The target is LmbU from Actinomycetes: MTKRSLTAVTRPTAGDSHRAAAPTSDRILTTRVGLQIPEAVTFDGWERAGTHLSRIIDTSSWCLGDWLVFGKRRYQDRYRRAVDAVGLDYQTLRNYAWVAGRFELSRRRESLSFQHHAEVAALPAETQDYWLDVAQEGGWSRSALRRAVRDAARRASAGSASVALPRVLVPQDNVELWRRAARYAERDLGPWVIETLNQAAARALG

The starting binder is a nanobody, numbered sequentially along its chain: QVQLVESGGGLVQAEGSLRLSCLVSGDIGGLYAIGWYRQAPGKQREFVARILDNGIIDYADSVRGRFTISKDNSKKTLYLQMGSLQPEDTAVYYCRLYLLKSYWGQGTQVTVSS

Folding the sequences together gives this model.
Amino acid sequence: MTKRSLTAVTRPTAGDSHRAAAPTSDRILTTRVGLQIPEAVTFDGWERAGTHLSRIIDTSSWCLGDWLVFGKRRYQDRYRRAVDAVGLDYQTLRNYAWVAGRFELSRRRESLSFQHHAEVAALPAETQDYWLDVAQEGGWSRSALRRAVRDAARRASAGSASVALPRVLVPQDNVELWRRAARYAERDLGPWVIETLNQAAARALG
Amino acid sequence: QVQLVESGGGLVQAEGSLRLSCLVSGDIGGLYAIGWYRQAPGKQREFVARILDNGIIDYADSVRGRFTISKDNSKKTLYLQMGSLQPEDTAVYYCRLYLLKSYWGQGTQVTVSS
């Protein structure tokens, strides 16, 4: 990884007399418990530090996701003890794992954040690739991507003539499974069912 | 089947203008994006401009303010109006339609002389 170090920005201010001054005292210094930000830091220096921190968060999210996916698959009961020892919230780790599991390494865009990928993680792979490509080329924020995806979903619902499907009796256990899957994907059941069937149709026809 | 045919390329003096056209044939419904990309000799193909089906337009920074993308749905034609052309704009320009997979045209040569 060729990411820039957050410790190479600007010298500390004179107010930090209790810490040993380094030769690079104009830099923002990363400690285990925070940043030491010199009062003289430029806006550009401060902005670059924020970019580096964002990249660290993104990298950590992907890596923890990949780590959990591998451990859950490989180590069964033992992985749970290791996860507990890490000390992170399990629901947070599950989200990282779910997103990481939706994207092969080759499909992840380095120029887009983990959260960009999270916004489209529930979509079919081809639709994921569409959205990631347009977001990357346009330099879209995560929020802009989210709005575009939601707008497209609304137009698809509104622009289609609605036809009622035949009544299908579905075992209650299957419906409960589908509800859990939809909630996990942060979707209502109806839209989730439609998207899932569309994925299956595209794969079968493609 | 979708096909894309570019036209309008040619030789132009620096600071001049050209208008590229891309005729789209075939059925394109639903979610799509359509735009222009270019490839200079020895370089990788790069993004120029794109319109989404919902009307959102994006431009590469190198052409913002100089190029204008538009489409005419009745003629199924995508346009790129290129102004203030510079030698650096010399490239083969491609039309790209992105659906579930990408479709590319054959390209049209644009040469800008000093």
């Amino acid at each position: 990884m060729t990411k820039r170090s957050l410790t190479a920005v600007t010298r500390p201010t004179a107010g930090d007399s209790h810490r040993a001054a380094a030769p690079t005292s104009d830099r923002i210094l990363t400690t285990r418990v925070g940043l030491q930000i010199p009062e003289a830091v430029t806006f550009d220096g401060w902005e670059r530090a924020g970019t580096h921190l964002s990249r660290i968060i993104d990298t950590s999210s992907w890596c923890l996701g990949d780590w959990l996916v591998f451990g859950k698959r490989r180590y069964q009961d033992r992985y749970r003890r290791a996860v507990d020892a890490v000390g992170l919230d399990y629901q947070t780790l599950r989200n990282y794992a779910w997103v990481a599991g939706r994207f092969e390494l080759s499909r992840r865009r380095e120029s887009l954040s983990f959260q960009h990928h999270a916004e489209v993680a529930a979509l079919p792979a081809e639709t994921q690739d569409y959205w990631l490509d347009v977001a990357q080329e346009g330099g879209w924020s995560r929020s802009a991507l989210r709005r575009a995806v939601r707008d497209a979903a609304r137009r698809a619902s509104a622009g289609s003539a609605s036809v009622a499907l035949p009544r299908v009796l579905v075992p209650q256990d299957n419906v409960e499974l589908w509800r859990r899957a939809a909630r996990y994907a942060e979707r209502d059941l109806g839209p989730w069912v439609i998207e899932t069937l569309n994925q299956a149709a595209a794969r079968a026809l493609g | 089947q979708v096909q894309l045919v570019e036209s309008g390329g040619g030789l132009v003096q620096a600071e001049g203008s050209l208008r590229l056209s891309c005729l789209v044939s075939g059925d394109i419904g639903g979610l799509y994006a359509i735009g222009w990309y270019r490839q200079a000799p020895g370089k990788q193909r790069e993004f120029v401009a794109r319109i989404l089906d919902n009307g959102i337009i994006d431009y590469a920074d190198s052409v913002r303010g100089r190029f204008t993308i538009s489409k005419d749905n009745s003629k199924k034609t995508l346009y790129l109006q290129m102004g203030s052309l510079q030698p650096e704009d010399t490239a083969v320009y491609y039309c790209r339609l992105y659906l579930l997979k990408s479709y590319w045209g054959q390209g049209t040569q644009v040469t800008v002389s000093s």

None of these binders has been made or assayed, so all structures and binding effects are predictions.

The first mutant is L31T, in the binder's CDR1, where leucine rests against target Y130 and W131. Predicted binding is essentially unchanged, and the starting design remains the current lead. Threonine keeps both aromatic neighbours and adds target A152. Elsewhere, binder Y98 gains contact with target V134, while binder Y32 loses its backbone hydrogen bond to target Y130 and binder I56 leaves target W140. The gains and losses may cancel.

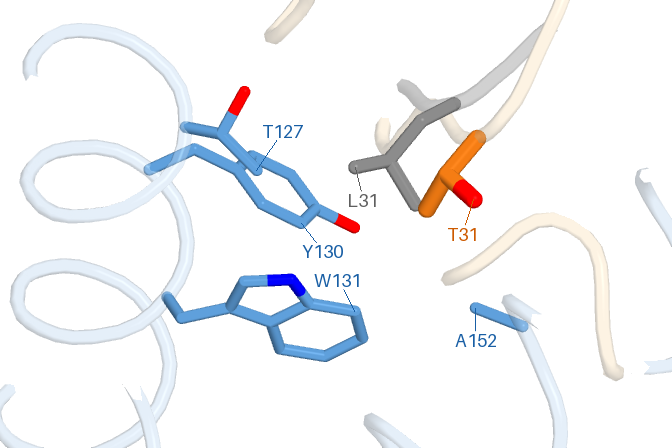
L31T beside target Y130, W131 and A152, with the old side chain gray, the new one orange and target residues blue. Only one of the repeated predictions is pictured each time, with dashes for its possible hydrogen bonds; the description keeps to bonds found in a majority of the models.

Y32E+D53Q changes two loops. In CDR1, Y32 makes a backbone hydrogen bond to target Y130, and in CDR2, D53 forms a salt bridge with target R155. Binding is predicted to be much weaker, and the mutant cannot be placed reliably on the target. Neutralizing the partner of R155 is a plausible cost, but so is trading an aromatic ring for a charge.

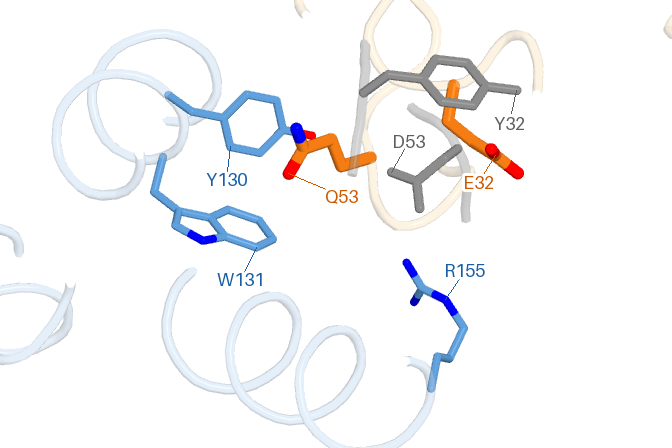
Y32E+D53Q overlaid on the lead's pose, near target Y130, W131 and R155.

In L31M+D58Y, methionine replaces the leucine on target Y130 and W131, and tyrosine replaces a CDR2 aspartate that touches target G138 and hydrogen bonds to W140. The pair gives far weaker predicted binding, with no dependable structure. A bulky ring may fit poorly so close to the target backbone at G138, although methionine could share the blame.

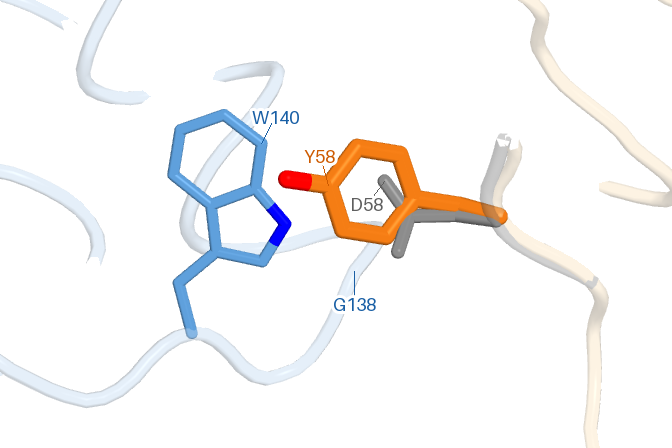
D58Y superimposed on the lead's pose, beside target G138 and W140.

R50F+D58Y combines the same aspartate replacement with another in CDR2. Binder R50 lies against target V134, hydrogen bonds to its backbone and forms a salt bridge with target E137. Predicted binding is again much weaker, and the new contacts are uncertain. Phenylalanine can make neither of arginine's polar bonds, but its effect cannot be separated from that of D58Y.

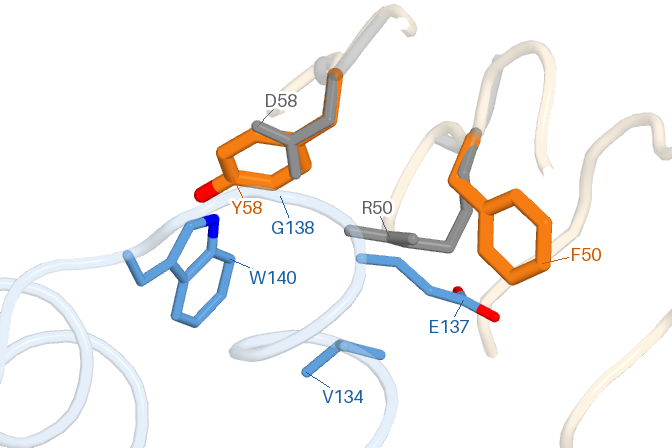
R50F+D58Y on the lead's pose, with target V134, E137, G138 and W140.

Y98E acts in CDR3, where tyrosine leans on target Y130 and hydrogen bonds to its backbone. This single replacement greatly weakens predicted binding and leaves no trustworthy pose. Glutamate gives up the ring and brings a negative charge toward target E126, D129 and D133, so repulsion is a likely contributor.

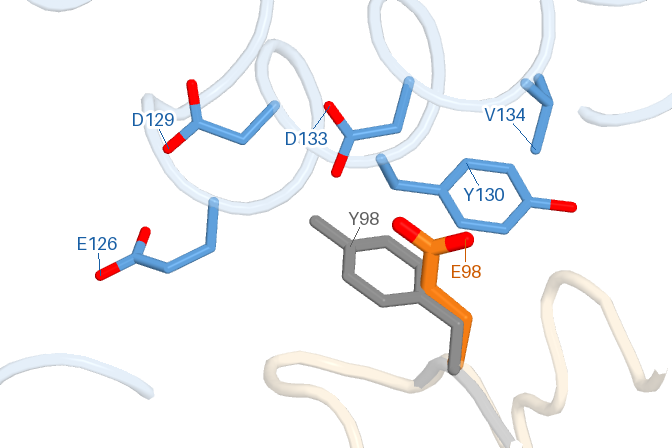
Y98E overlaid on the lead's pose, among target E126, D129, Y130 and D133.

Also in CDR3, R96H replaces an arginine that forms a salt bridge with target E137. The prediction is weaker binding, with the mutant's placement in doubt. Histidine is shorter and mostly uncharged at neutral pH, so it probably cannot maintain that ion pair.

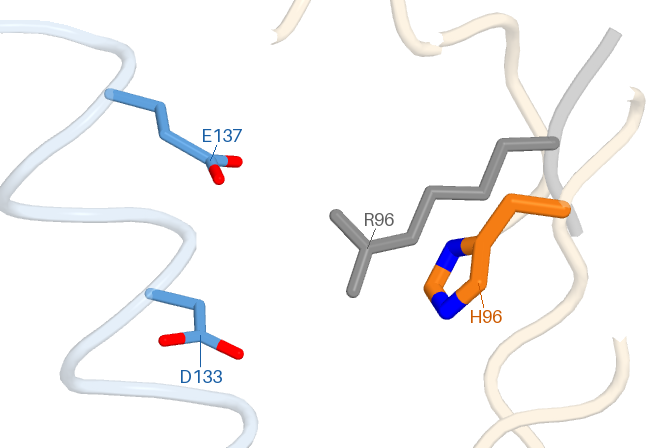
R96H near target D133 and E137.

L52R puts arginine in place of a CDR2 leucine that sits against target W140. Binding is expected to be weaker. No reliable contacts emerge, but the nearby target residues, including V134 and W140, are largely nonpolar and would presumably offer a charged group little return for the water it sheds.

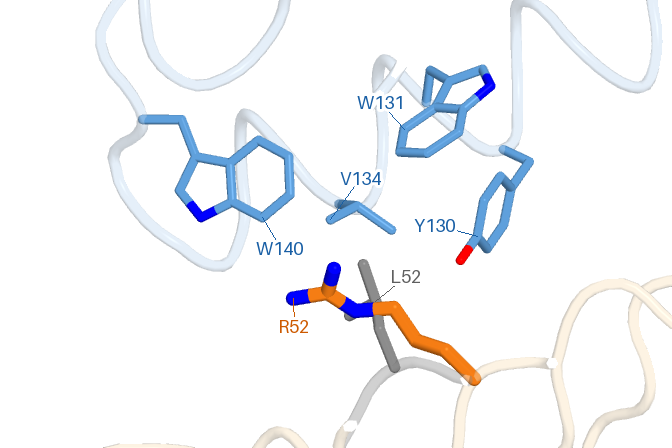
L52R among target Y130, W131, V134 and W140.

R50S changes only the CDR2 arginine that bonds to the backbone of target V134 and pairs with E137. Predicted binding becomes far weaker, and no convincing arrangement is found. Serine is probably too short to cover V134 or reach E137, which suggests that this position needs a side chain long enough to engage them.

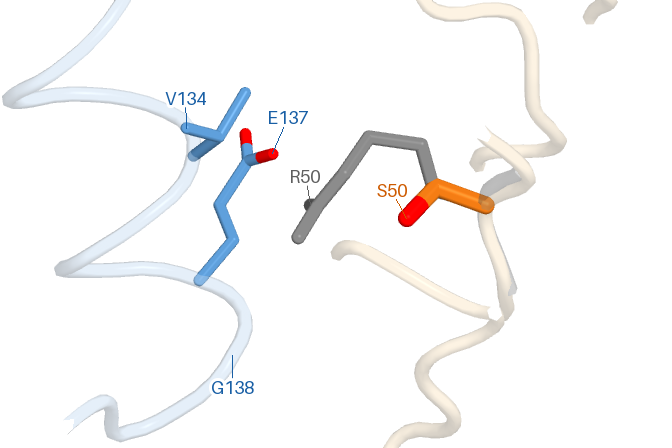
R50S on the lead's pose, beside target V134, E137 and G138.

N54W+D58T alters two CDR2 residues: N54 only grazes target R155, whereas D58 contacts target G138 and hydrogen bonds to W140. The result is much weaker predicted binding and an unresolved interface. Tryptophan may crowd the loop, or threonine may fail to reproduce the aspartate's hydrogen bond.

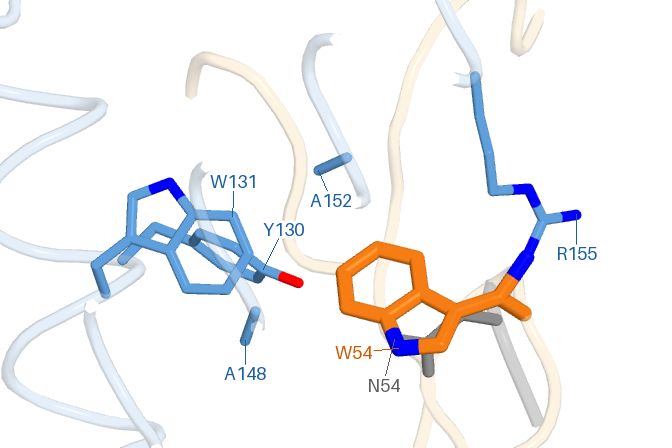
N54W near target W131, A148, A152 and R155.

R50W+N54R exchanges the arginine on target V134 and E137 for tryptophan, and the asparagine at the edge of target R155 for arginine. Modelled binding is far weaker, without a credible pose. A large, rigid ring may not fit at binder position 50, and the new arginine could repel R155. Either or both could matter.

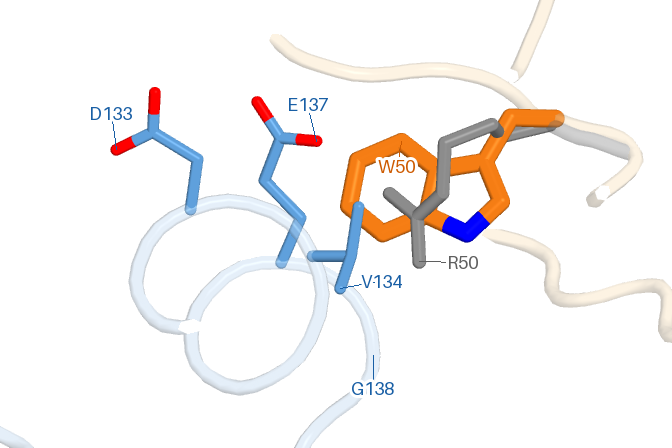
R50W superimposed on the lead's pose, with target D133, V134, E137 and G138.

Y98K returns to the CDR3 tyrosine that contacts target Y130 and bonds to its backbone. Predicted binding is stronger, and this mutant becomes the current lead. Lysine loses the hydrogen bond but still lies along Y130, and it now touches target D133 and forms a salt bridge with it. Binder L100 also comes against target E126. The contrast with Y98E suggests that charge matters here: lysine offers a hydrocarbon stem to the ring and a positive tip to an acidic patch.

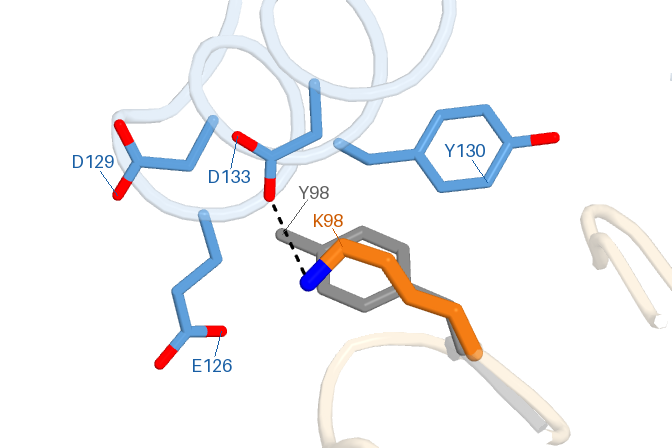
Y98K among target E126, D129, Y130 and D133.

On that background comes G29N+R50H. Binder G29, in CDR1, has no lasting contact with the target, while R50 engages target V134 and E137. The pair strengthens predicted binding, and both replacements are carried forward. N29 likewise finds no steady partner. H50 stays against V134 and hydrogen bonds to E137, giving up the backbone bond and the salt bridge, while binder K98 gains a salt bridge to E137. Arginine is therefore dispensable at position 50 in this setting, perhaps because histidine combines moderate size with a well-placed polar group. The contacts point to H50, but an indirect effect of N29 remains possible.

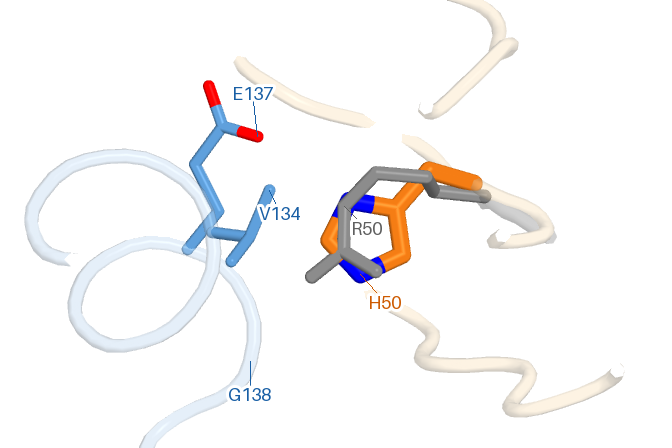
R50H beside target V134, E137 and G138.

D58L+K98S replaces the aspartate at target G138 and W140, together with the lysine that touches target Y130 and D133 and here pairs with E137. Against the current lead, predicted binding is much weaker, and the geometry is unclear. Leucine's side chain cannot hydrogen bond, and serine has neither lysine's reach nor its charge, so two anchors may be lost at once.

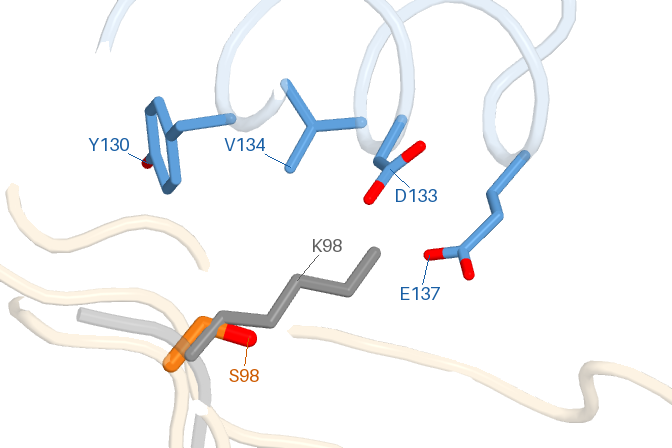
K98S on the lead's pose, near target Y130, D133 and E137.

N54G removes the CDR2 side chain that brushes target R155. Stronger binding is predicted, making this mutant the current lead. Glycine also has only marginal contact with R155, so the contacts do not explain the gain. One possibility is that glycine, which tolerates unusual backbone angles, eases strain in the loop.

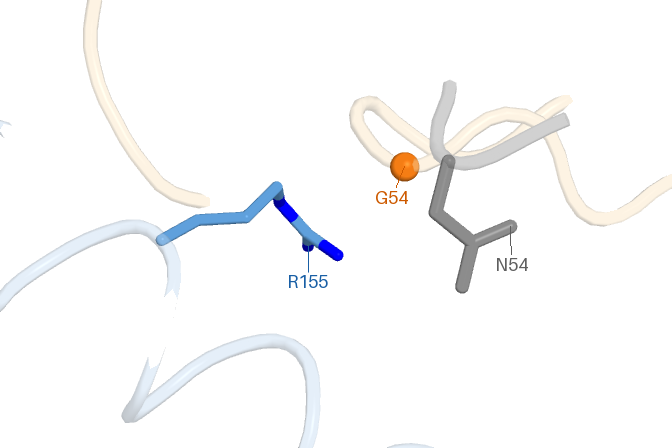
N54G next to target R155.

K98R+L99R changes neighbours in CDR3. In the current lead, K98 rests on target Y130 and D133 and has its salt bridge with D133, while L99 scarcely reaches Y130. Predicted binding strengthens, and both replacements join the lead. R98 keeps the lysine's contacts and R99 remains peripheral, so no new contact accounts for the change. Arginine's broad tip may suit D133, or the added positive charge may complement the acidic surface, but neither replacement is tested alone.

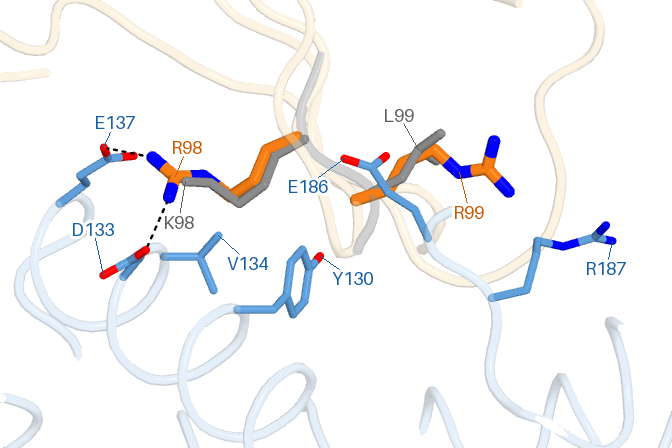
K98R+L99R with the earlier binder overlaid on the new pose, showing target Y130, D133, E137, E186 and R187.

D53L+R99G replaces the aspartate paired with target R155 and the arginine that skims target Y130. The mutant has far weaker predicted binding and no well-defined placement. As with D53Q, loss of the salt bridge is a reasonable suspect, though glycine also removes a charge and may loosen CDR3.

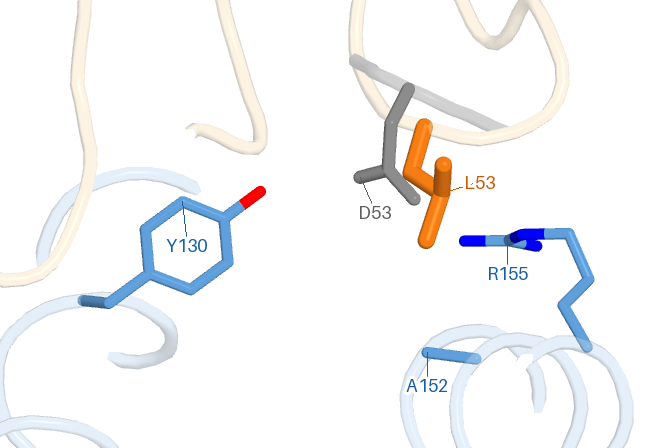
D53L overlaid on the lead's pose, with target Y130, A152 and R155.

L31E+R98Y puts glutamate where leucine meets target Y130 and W131, and restores tyrosine where arginine lies on Y130 and pairs with target D133. Computed binding is much weaker, and contacts cannot be assigned with confidence. Tyrosine cannot form the salt bridge, yet the starting design accommodates it, so a charge against the two aromatic rings may well add to the loss.

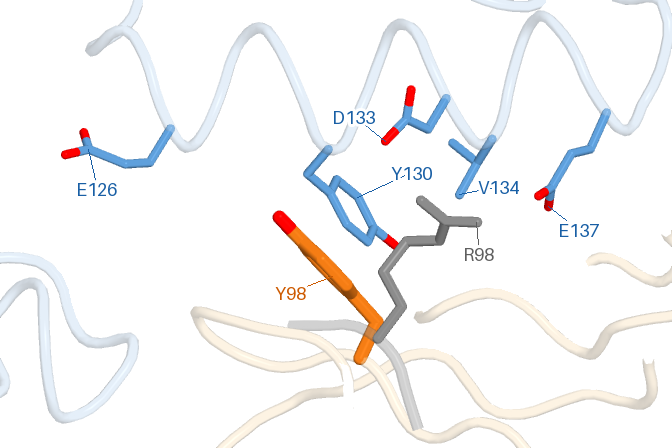
R98Y on the lead's pose, among target E126, Y130, D133 and E137.

The best design overall carries G29N+R50H+N54G+Y98R+L99R. Its predicted binding is much stronger than that of the starting nanobody, and its interface is modelled with confidence.

Its sequence is: QVQLVESGGGLVQAEGSLRLSCLVSGDINGLYAIGWYRQAPGKQREFVAHILDGGIIDYADSVRGRFTISKDNSKKTLYLQMGSLQPEDTAVYYCRLRRLKSYWGQGTQVTVSS

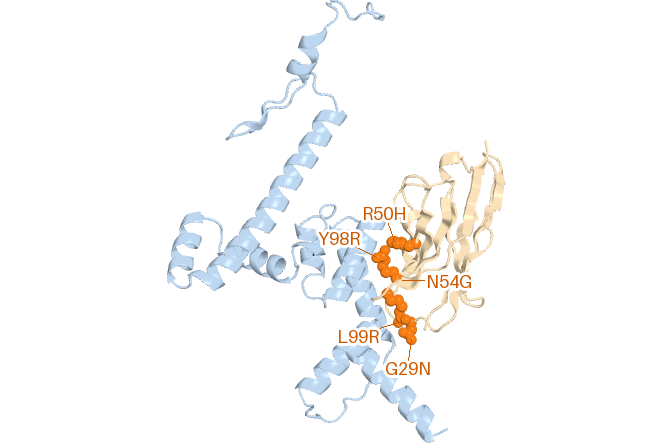
The whole final complex, with the target pale blue, the binder pale orange and the side chains that differ from the start as orange spheres.

The predictions favor a binder that meets the acidic, helical face of LmbU with positive charges and hydrogen bond donors. At binder position 98, lysine or arginine can lie along target Y130 and pair with D133. Target E137 takes a salt bridge from binder R96 and hydrogen bonds from H50 and framework Y37, with framework F47 alongside. Position 50 appears to need a polar side chain with enough reach, such as histidine or arginine.

Around these bonds, the predictions favor nonpolar cover: binder L31 on target Y130 and W131, binder A33 on Y130, and binder L52 and I56 on target W140. They also favor glycine at binder position 54, and retaining the aspartates at 53 and 58 for target R155 and W140, although those aspartates are replaced only in double mutants. The clearest things to avoid in the binder are glutamate at 98, serine at 50, histidine at 96 and arginine at 52. Large aromatic rings at 50 and an acid at 31 also look unfavorable, on the less direct evidence of paired replacements.